Designing a minibinder for a DUF458 domain-containing protein

How can a small protein cover an oily surface that also bears charges? This site on a DUF458 domain-containing protein from Bacillota mixes leucine, phenylalanine, methionine and isoleucine with acidic and basic side chains, so a partner has to bury the first group without stranding the second. All structures and outcomes here are computed, and real binding may differ.

Target sequence: MNFNDVTNEIINFVSKYPNSRYKLAIGSDSQVKVGYTVYISAIIIHRIGKGAKGFVTKKIVPREINNLREKIFIEASMTHKIASMFTLDFFEDVMDIIIPNIKKGADFKYEIHVDIGNNGETRKYIKEVAGYFAGLGFETKIKPEAYAASSYANKYTK

Starting binder: MEELLEIIREIFEKAKELGLKELQRLYYIFLKKLIANGVRIDESDEDEFRYYRRRIREEIREKEEEER

Modelled complex:
């Protein structure tokens, strides 16, 4: 599915239920295989308390990316690329639906998910990635609140 | 929210003197900050917020037409 179709489907979803609370989440994850690395990126739009729609893309890198820093920063790069496809026009379309309906309960929240294990070795890199997205104006979540890519990772990395 | 209202007011006040790309960039960053915390606008700020948003959008459209 191309990203114009993704943004149109999200706008249609929000337009159909304009008084609901929404959360858009974007994240990436990876698994190293013999001879290649699989990257999964996910876009999830939650209608809070009602359901969700998910969109997934997969990229195969024809080498084993075993360096932890490189692996994390490639995941972040893919997430940023996807996040950049949600343009000013997209957010204006969302705001045109949400703002008039705030008193009826409408809301829209947008999060970047950094879906990486928070252990001693990875903690430094997680902070750098989270700081990078925060400097661009994104709200970021880490594990355990970050789940967008990991929800699909096992299904699409085999 | 008070921080967000201050930010959009500052963008509004500078909108005419900014170039198109710079105005779009600042407004885009503002929108991302707004939706990062949820679109929460206090009732007392709602009219002022809508006024600034409308004026910034009008200025962007005017600058786009000038460049086309």
């Amino acid at each position: 599915m191309n990203f114009n179709d993704v943004t149109n489907e999200i706008i249609n979803f929000v337009s159909k239920y304009p008084n609901s609370r929404y959360k858009l989440a974007i994240g990436s994850d990876s698994q190293v295989k013999v001879g290649y690395t699989v990257y999964i990126s996910a876009i999830i739009i939650h209608r809070i308390g009602k359901g969700a729609k998910g969109f997934v893309t997969k990229k195969i890198v024809p080498r084993e990316i075993n360096n932890l820093r490189e692996k994390i920063f490639i995941e972040a790069s893919m997430t940023h690329k996807i996040a950049s496809m949600f343009t000013l026009d997209f957010f204006e379309d969302v705001m045109d639906i949400i703002i008039p309906n705030i008193k009826k309960g409408a809301d829209f929240k947008y999060e970047i998910h950094v879906d990486i294990g928070n252990n001693g070795e990875t903690r430094k890199y997680i902070k750098e990635v989270a700081g990078y997205f925060a400097g661009l104006g994104f709200e970021t979540k880490i594990k355990p609140e970050a789940y967008a890519a990991s929800s699909y990772a096992n299904k699409y990395t085999k | 929210m008070e921080e967000l209202l201050e930010i959009i007011r500052e963008i509004f006040e500078k909108a005419k003197e900014l170039g198109l790309k710079e105005l779009q960039r600042l407004y885009y960053i503002f929108l991302k900050k707004l939706i990062a915390n949820g679109v929460r606008i206090d009732e007392s700020d709602e009219d002022e917020f809508r006024y600034y948003r409308r004026r910034i959008r009008e200025e962007i459209r005017e600058k786009e037409e000038e460049e086309r």

The binder has 68 residues, and every target residue discussed is numbered above 80. Binder helix 2 lies across the target's Leu88, Phe91 and Tyr110, a loop meets Met95 and Ile98, and helix 3 faces Asp96, Ile99 and Lys103. Each variant is made from, and compared with, the working design, which is initially the starting binder.

What do F49W and R53E do in helix 3? Result: the variant ranks far worse, and the model cannot place it reliably. Phe49 rests on the target's Ile99, while Arg53 forms salt bridges with Glu92 and Asp96. A glutamate would probably repel those acids, although the larger tryptophan may also fit poorly.

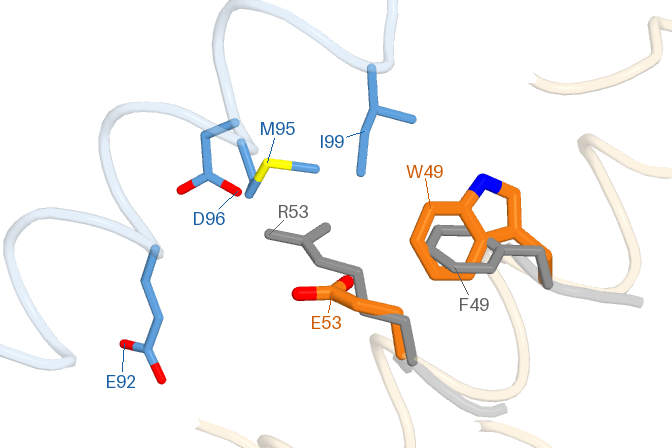
R53E and F49W near target Glu92, Asp96 and Ile99, with old side chains gray, new ones orange and target residues blue. Dashes in these pictures mark polar contacts in a single prediction; a bond that most other predictions lack is treated as absent in the text.

How do K32E and V39Y fare? Result: predicted binding is greatly reduced, and the binder's position becomes uncertain. Lys32 in helix 2 donates a hydrogen bond to the target's Leu136 backbone, which a charged glutamate cannot do. Tyrosine may also crowd the space that loop residue Val39 occupies against Met95 and Ile98.

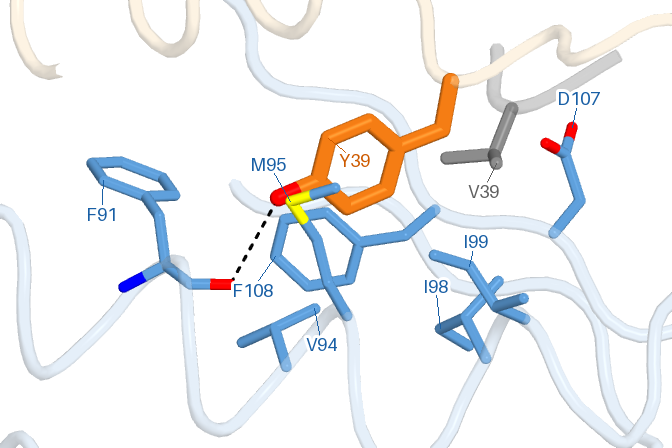
V39Y beside target Met95, Ile98 and Phe108.

What follows from Y27K and K33Q in helix 2? Result: the variant is far less likely to bind, by the model, and has no dependable placement. Tyr27 covers the target's Leu88 and hydrogen-bonds to Glu92. Lys33 has no consistent partner, so losing the ring is the likelier cause.

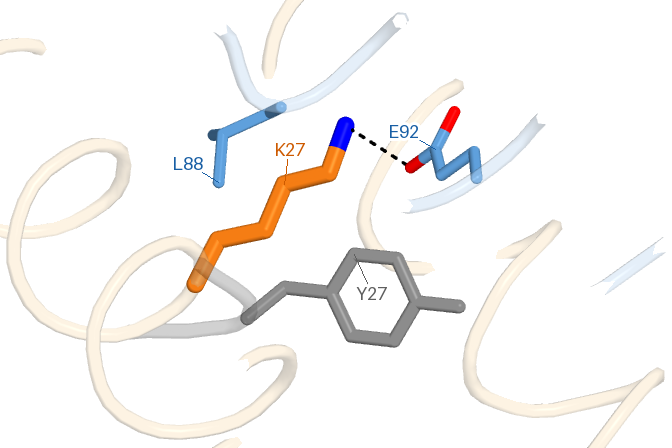
Y27K with target Leu88 and Glu92.

What about R53H with R57N? Result: the variant ranks worse, with its position unresolved. Both helix 3 arginines pair with the target's Glu92 and Asp96. Histidine and asparagine are shorter and largely uncharged, so they probably cannot sustain those salt bridges.

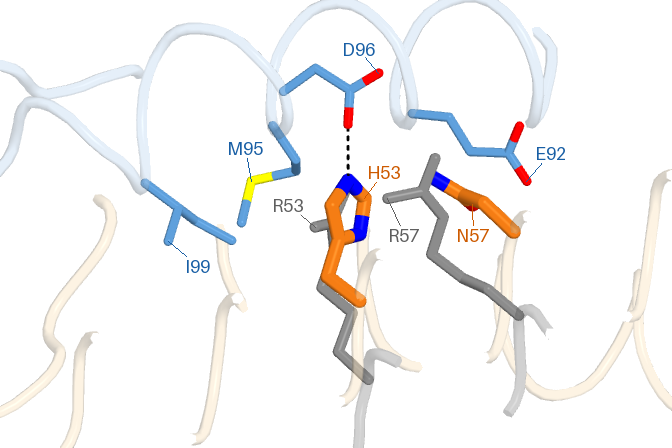
R53H and R57N facing target Glu92 and Asp96.

How does the design respond to Y27E and R53P? Result: it is expected to be a far weaker binder, and no trustworthy complex emerges. Glutamate replaces a hydrogen-bond donor to the target's Glu92 with a like charge. Proline removes the Arg53 salt bridges and may distort helix 3. Either could be enough.

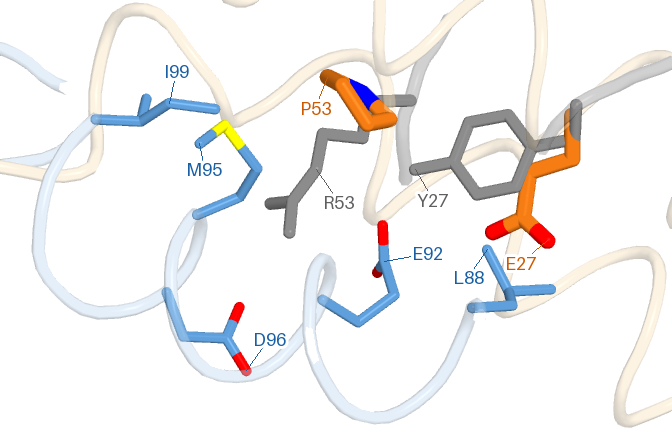
R53P and Y27E, overlaid on the working design's pose, near target Leu88, Glu92 and Asp96.

What does R50S do alone? Result: predicted binding is essentially unchanged, and the mutation is not kept. Arg50 in helix 3 hydrogen-bonds to the target's Ile99 backbone, whereas serine makes no lasting contact. Arg53 newly touches Met95. The lost bond appears dispensable.

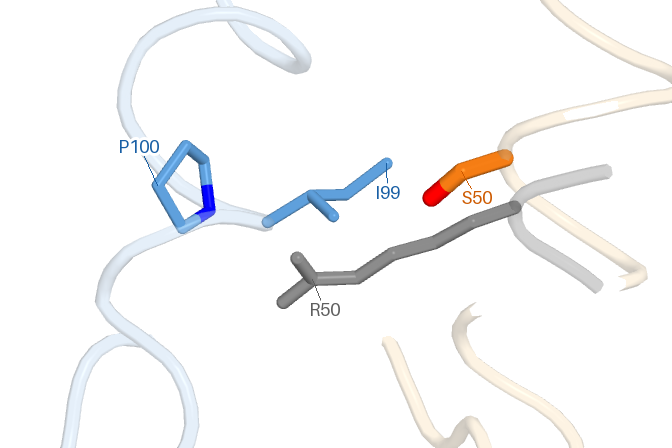
R50S near target Ile99 and Pro100.

What happens with Q24Y and A36Q in helix 2? Result: the variant ranks far worse and cannot be docked with confidence. Gln24 lies against the target's Leu88, and Ala36 against Glu139. Both replacements add bulk, but this variant cannot show which causes the trouble.

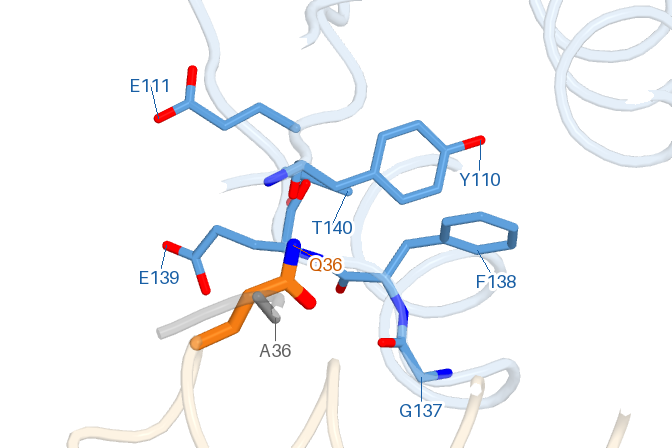
A36Q, overlaid on the working design's pose, near target Tyr110, Phe138 and Glu139.

And R50F? Result: the variant ranks about the same and is set aside. The ring leans on the target's Ile99 in place of the backbone hydrogen bond. Binder Arg40 gains a salt bridge to Asp107, while Glu43 loses touch with Lys103. Position 50 seems to tolerate very different side chains.

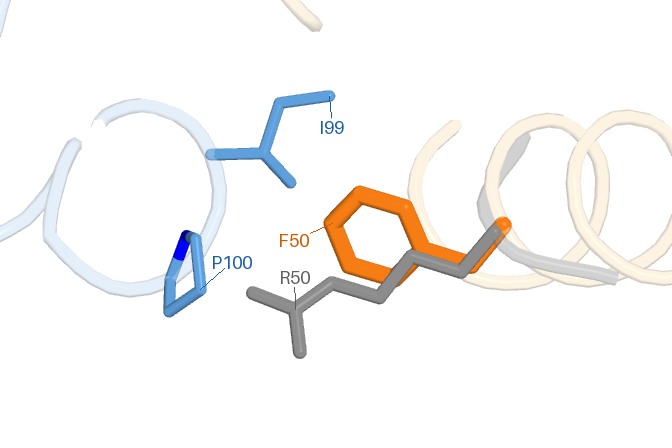
R50F beside target Ile99 and Pro100.

What comes of I35A with V39L? Result: the modelled interface improves greatly, and this becomes the working design. Ala35 in helix 2 gives up isoleucine's contacts with the target's Phe91 and Met95, but retains Phe108 and the backbone hydrogen bond to Tyr110. Leu39 keeps Met95 and Ile98 and also reaches Phe108. Binder Leu31 and Lys32 now meet Phe91, and Leu34 meets Met95. Shifting bulk from helix to loop may let the helix settle closer, though neither mutation is tested alone.

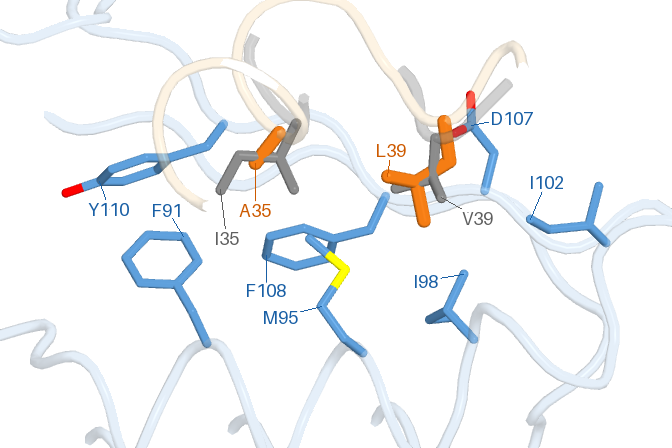
V39L and I35A among target Phe91, Met95, Ile98, Phe108 and Tyr110.

What is the effect of E46I in helix 3? Result: the variant is expected to be a stronger binder and is carried forward. Glutamate's salt bridge to the target's Lys103 gives way to nonpolar contact with the same lysine, while binder Arg50 settles against Ile99 and Arg53 against Met95. Exposed salt bridges often contribute little, so covering the lysine's hydrocarbon stem may be worth more.

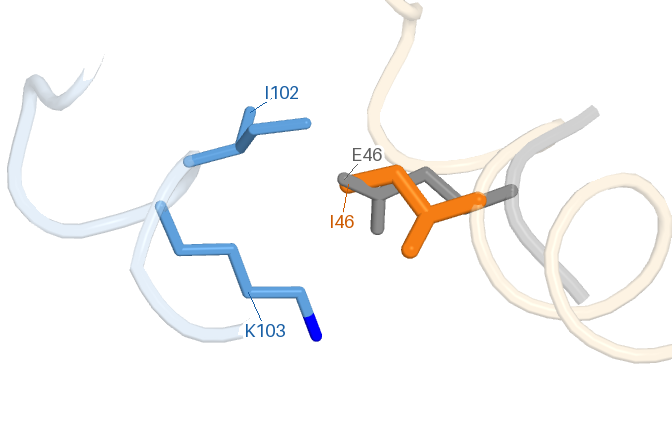
E46I with target Ile102 and Lys103.

How does A36Q fare when paired with R50Q? Result: the variant ranks better, and both mutations join the working design. Gln36 adds contact with the target's Tyr110 and a hydrogen bond to the Glu139 backbone, while Gln50 touches Ile99 as arginine did. Binder Lys32 moves its backbone partner from Leu136 to Gly137. The new Gln36 contacts plausibly explain the gain and cast suspicion on Q24Y in the earlier pairing, although the surrounding sequence has since changed.

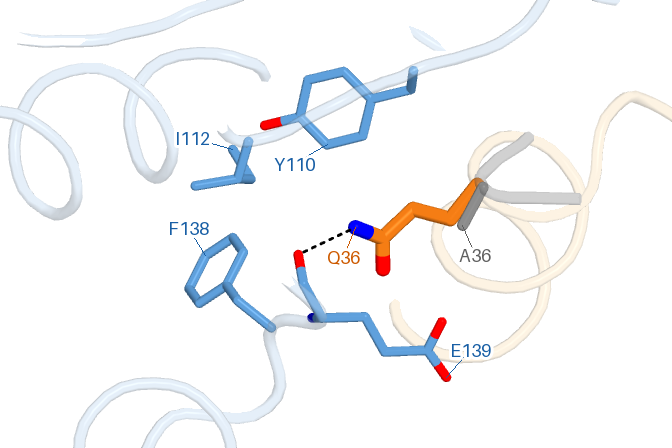
A36Q alongside target Tyr110, Phe138 and Glu139.

What do L34V and I46N bring? Result: the modelled interface deteriorates sharply. Val34 still reaches the target's Met95, but Asn46 abandons isoleucine's contacts with Ile102 and Lys103 and only grazes Ile99. Binder Lys32 also loses Tyr110 and its bond to Gly137. Lost nonpolar cover is a likely cause, though valine, which suits helices less well, may contribute.

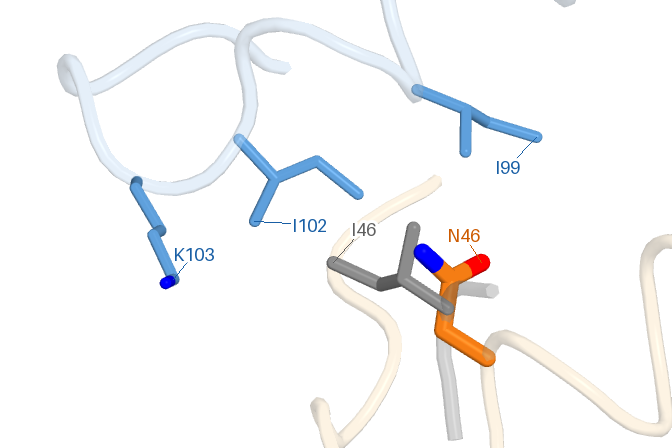
I46N near target Ile99, Ile102 and Lys103.

What about K32R and N37D in helix 2? Result: predicted binding stays about level, so neither is adopted. Arg32 keeps lysine's contacts, adds the target's Phe91, and bonds to the Leu136 backbone as well as Gly137. Asp37 puts a negative charge near Glu139, which asparagine only brushed. The effects may cancel, or both may be small.

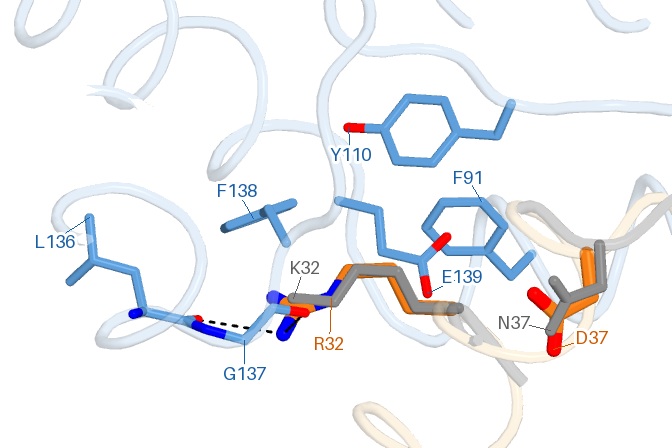
K32R and N37D with target Phe91, Leu136, Gly137 and Glu139.

Where do Q36R and R53I lead? Result: the variant is far less likely to bind, by the model, which finds no convincing arrangement. Isoleucine cannot reproduce the Arg53 salt bridges to the target's Glu92 and Asp96, and arginine may disturb the fit that Gln36 has against Tyr110 and Glu139. Each replacement of Arg53 has fared badly, but always alongside another mutation.

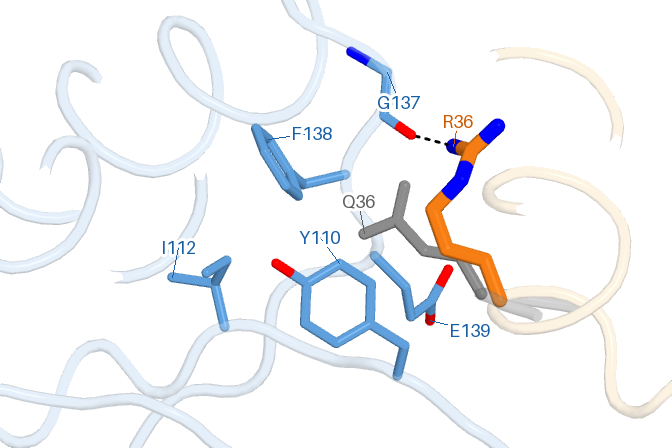
Q36R near target Tyr110, Phe138 and Glu139.

What does L34P do to helix 2? Result: predicted binding is greatly reduced. Proline loses leucine's contact with the target's Met95. The Gln36 bond to Glu139 also disappears, as do the contacts of Leu39 with Phe108 and Ile46 with Ile102. Such widespread losses suggest that proline, lacking a backbone NH, distorts the helix.

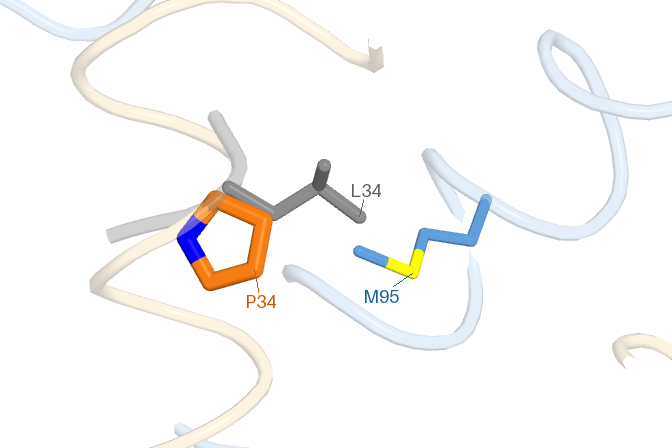
L34P opposite target Met95.

How do Y27H and Q36F compare? Result: the variant ranks about the same, and the working design stands. His27 preserves the contact with the target's Leu88 and the hydrogen bond to Glu92, suggesting that another ring bearing a donor can serve. Phe36 gives up Tyr110 and the Glu139 backbone bond but spreads onto Thr140 and Lys141, which may compensate.

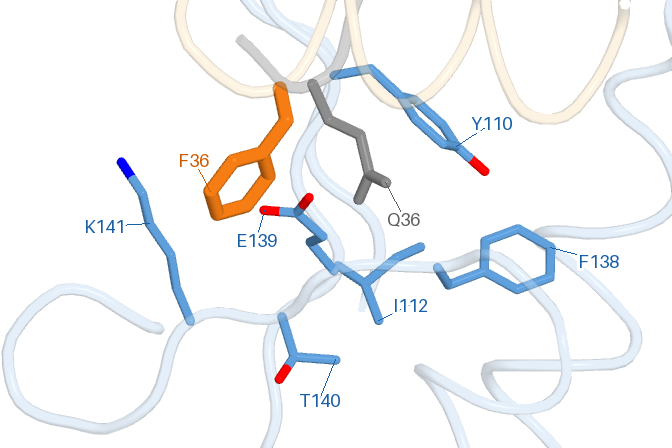
Q36F with target Tyr110, Glu139, Thr140 and Lys141.

The best design overall carries I35A, A36Q, V39L, E46I and R50Q. It ranks far better than the starting binder, and its interface is predicted with confidence.

Final binder: MEELLEIIREIFEKAKELGLKELQRLYYIFLKKLAQNGLRIDESDIDEFQYYRRRIREEIREKEEEER

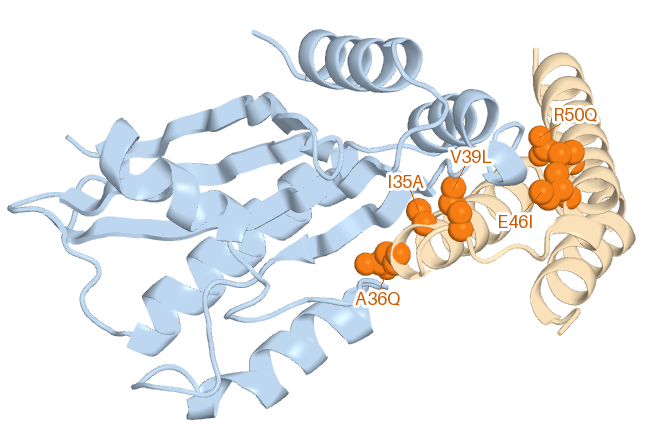
The final complex, with the target pale blue, the binder pale orange and side chains that differ from the start as orange spheres.

What, then, does this target want? The predictions favor close nonpolar cover of its Phe91, Met95, Ile98 and Phe108, supplied by binder Leu31, Leu34 and the pairing of a small Ala35 with a larger Leu39. Beyond that, they favor Phe49 against the target's Ile99 and a hydrophobic residue at 46 against Ile102 and Lys103.

Around this core, they favor arginines at binder positions 53 and 57 for the target's Glu92 and Asp96, a hydrogen-bonding ring at 27 for Leu88 and Glu92, and lysine or arginine at 32 for the backbone near Gly137. Glutamine suits position 36, with phenylalanine a possible alternative, and position 50 is permissive.

They disfavor proline within the contacting helices. With less certainty, because these mutations come in pairs, they also disfavor acids at 27, 32 or 53, lysine at 27, tyrosine at 24 or 39, asparagine at 46, and giving up Arg53.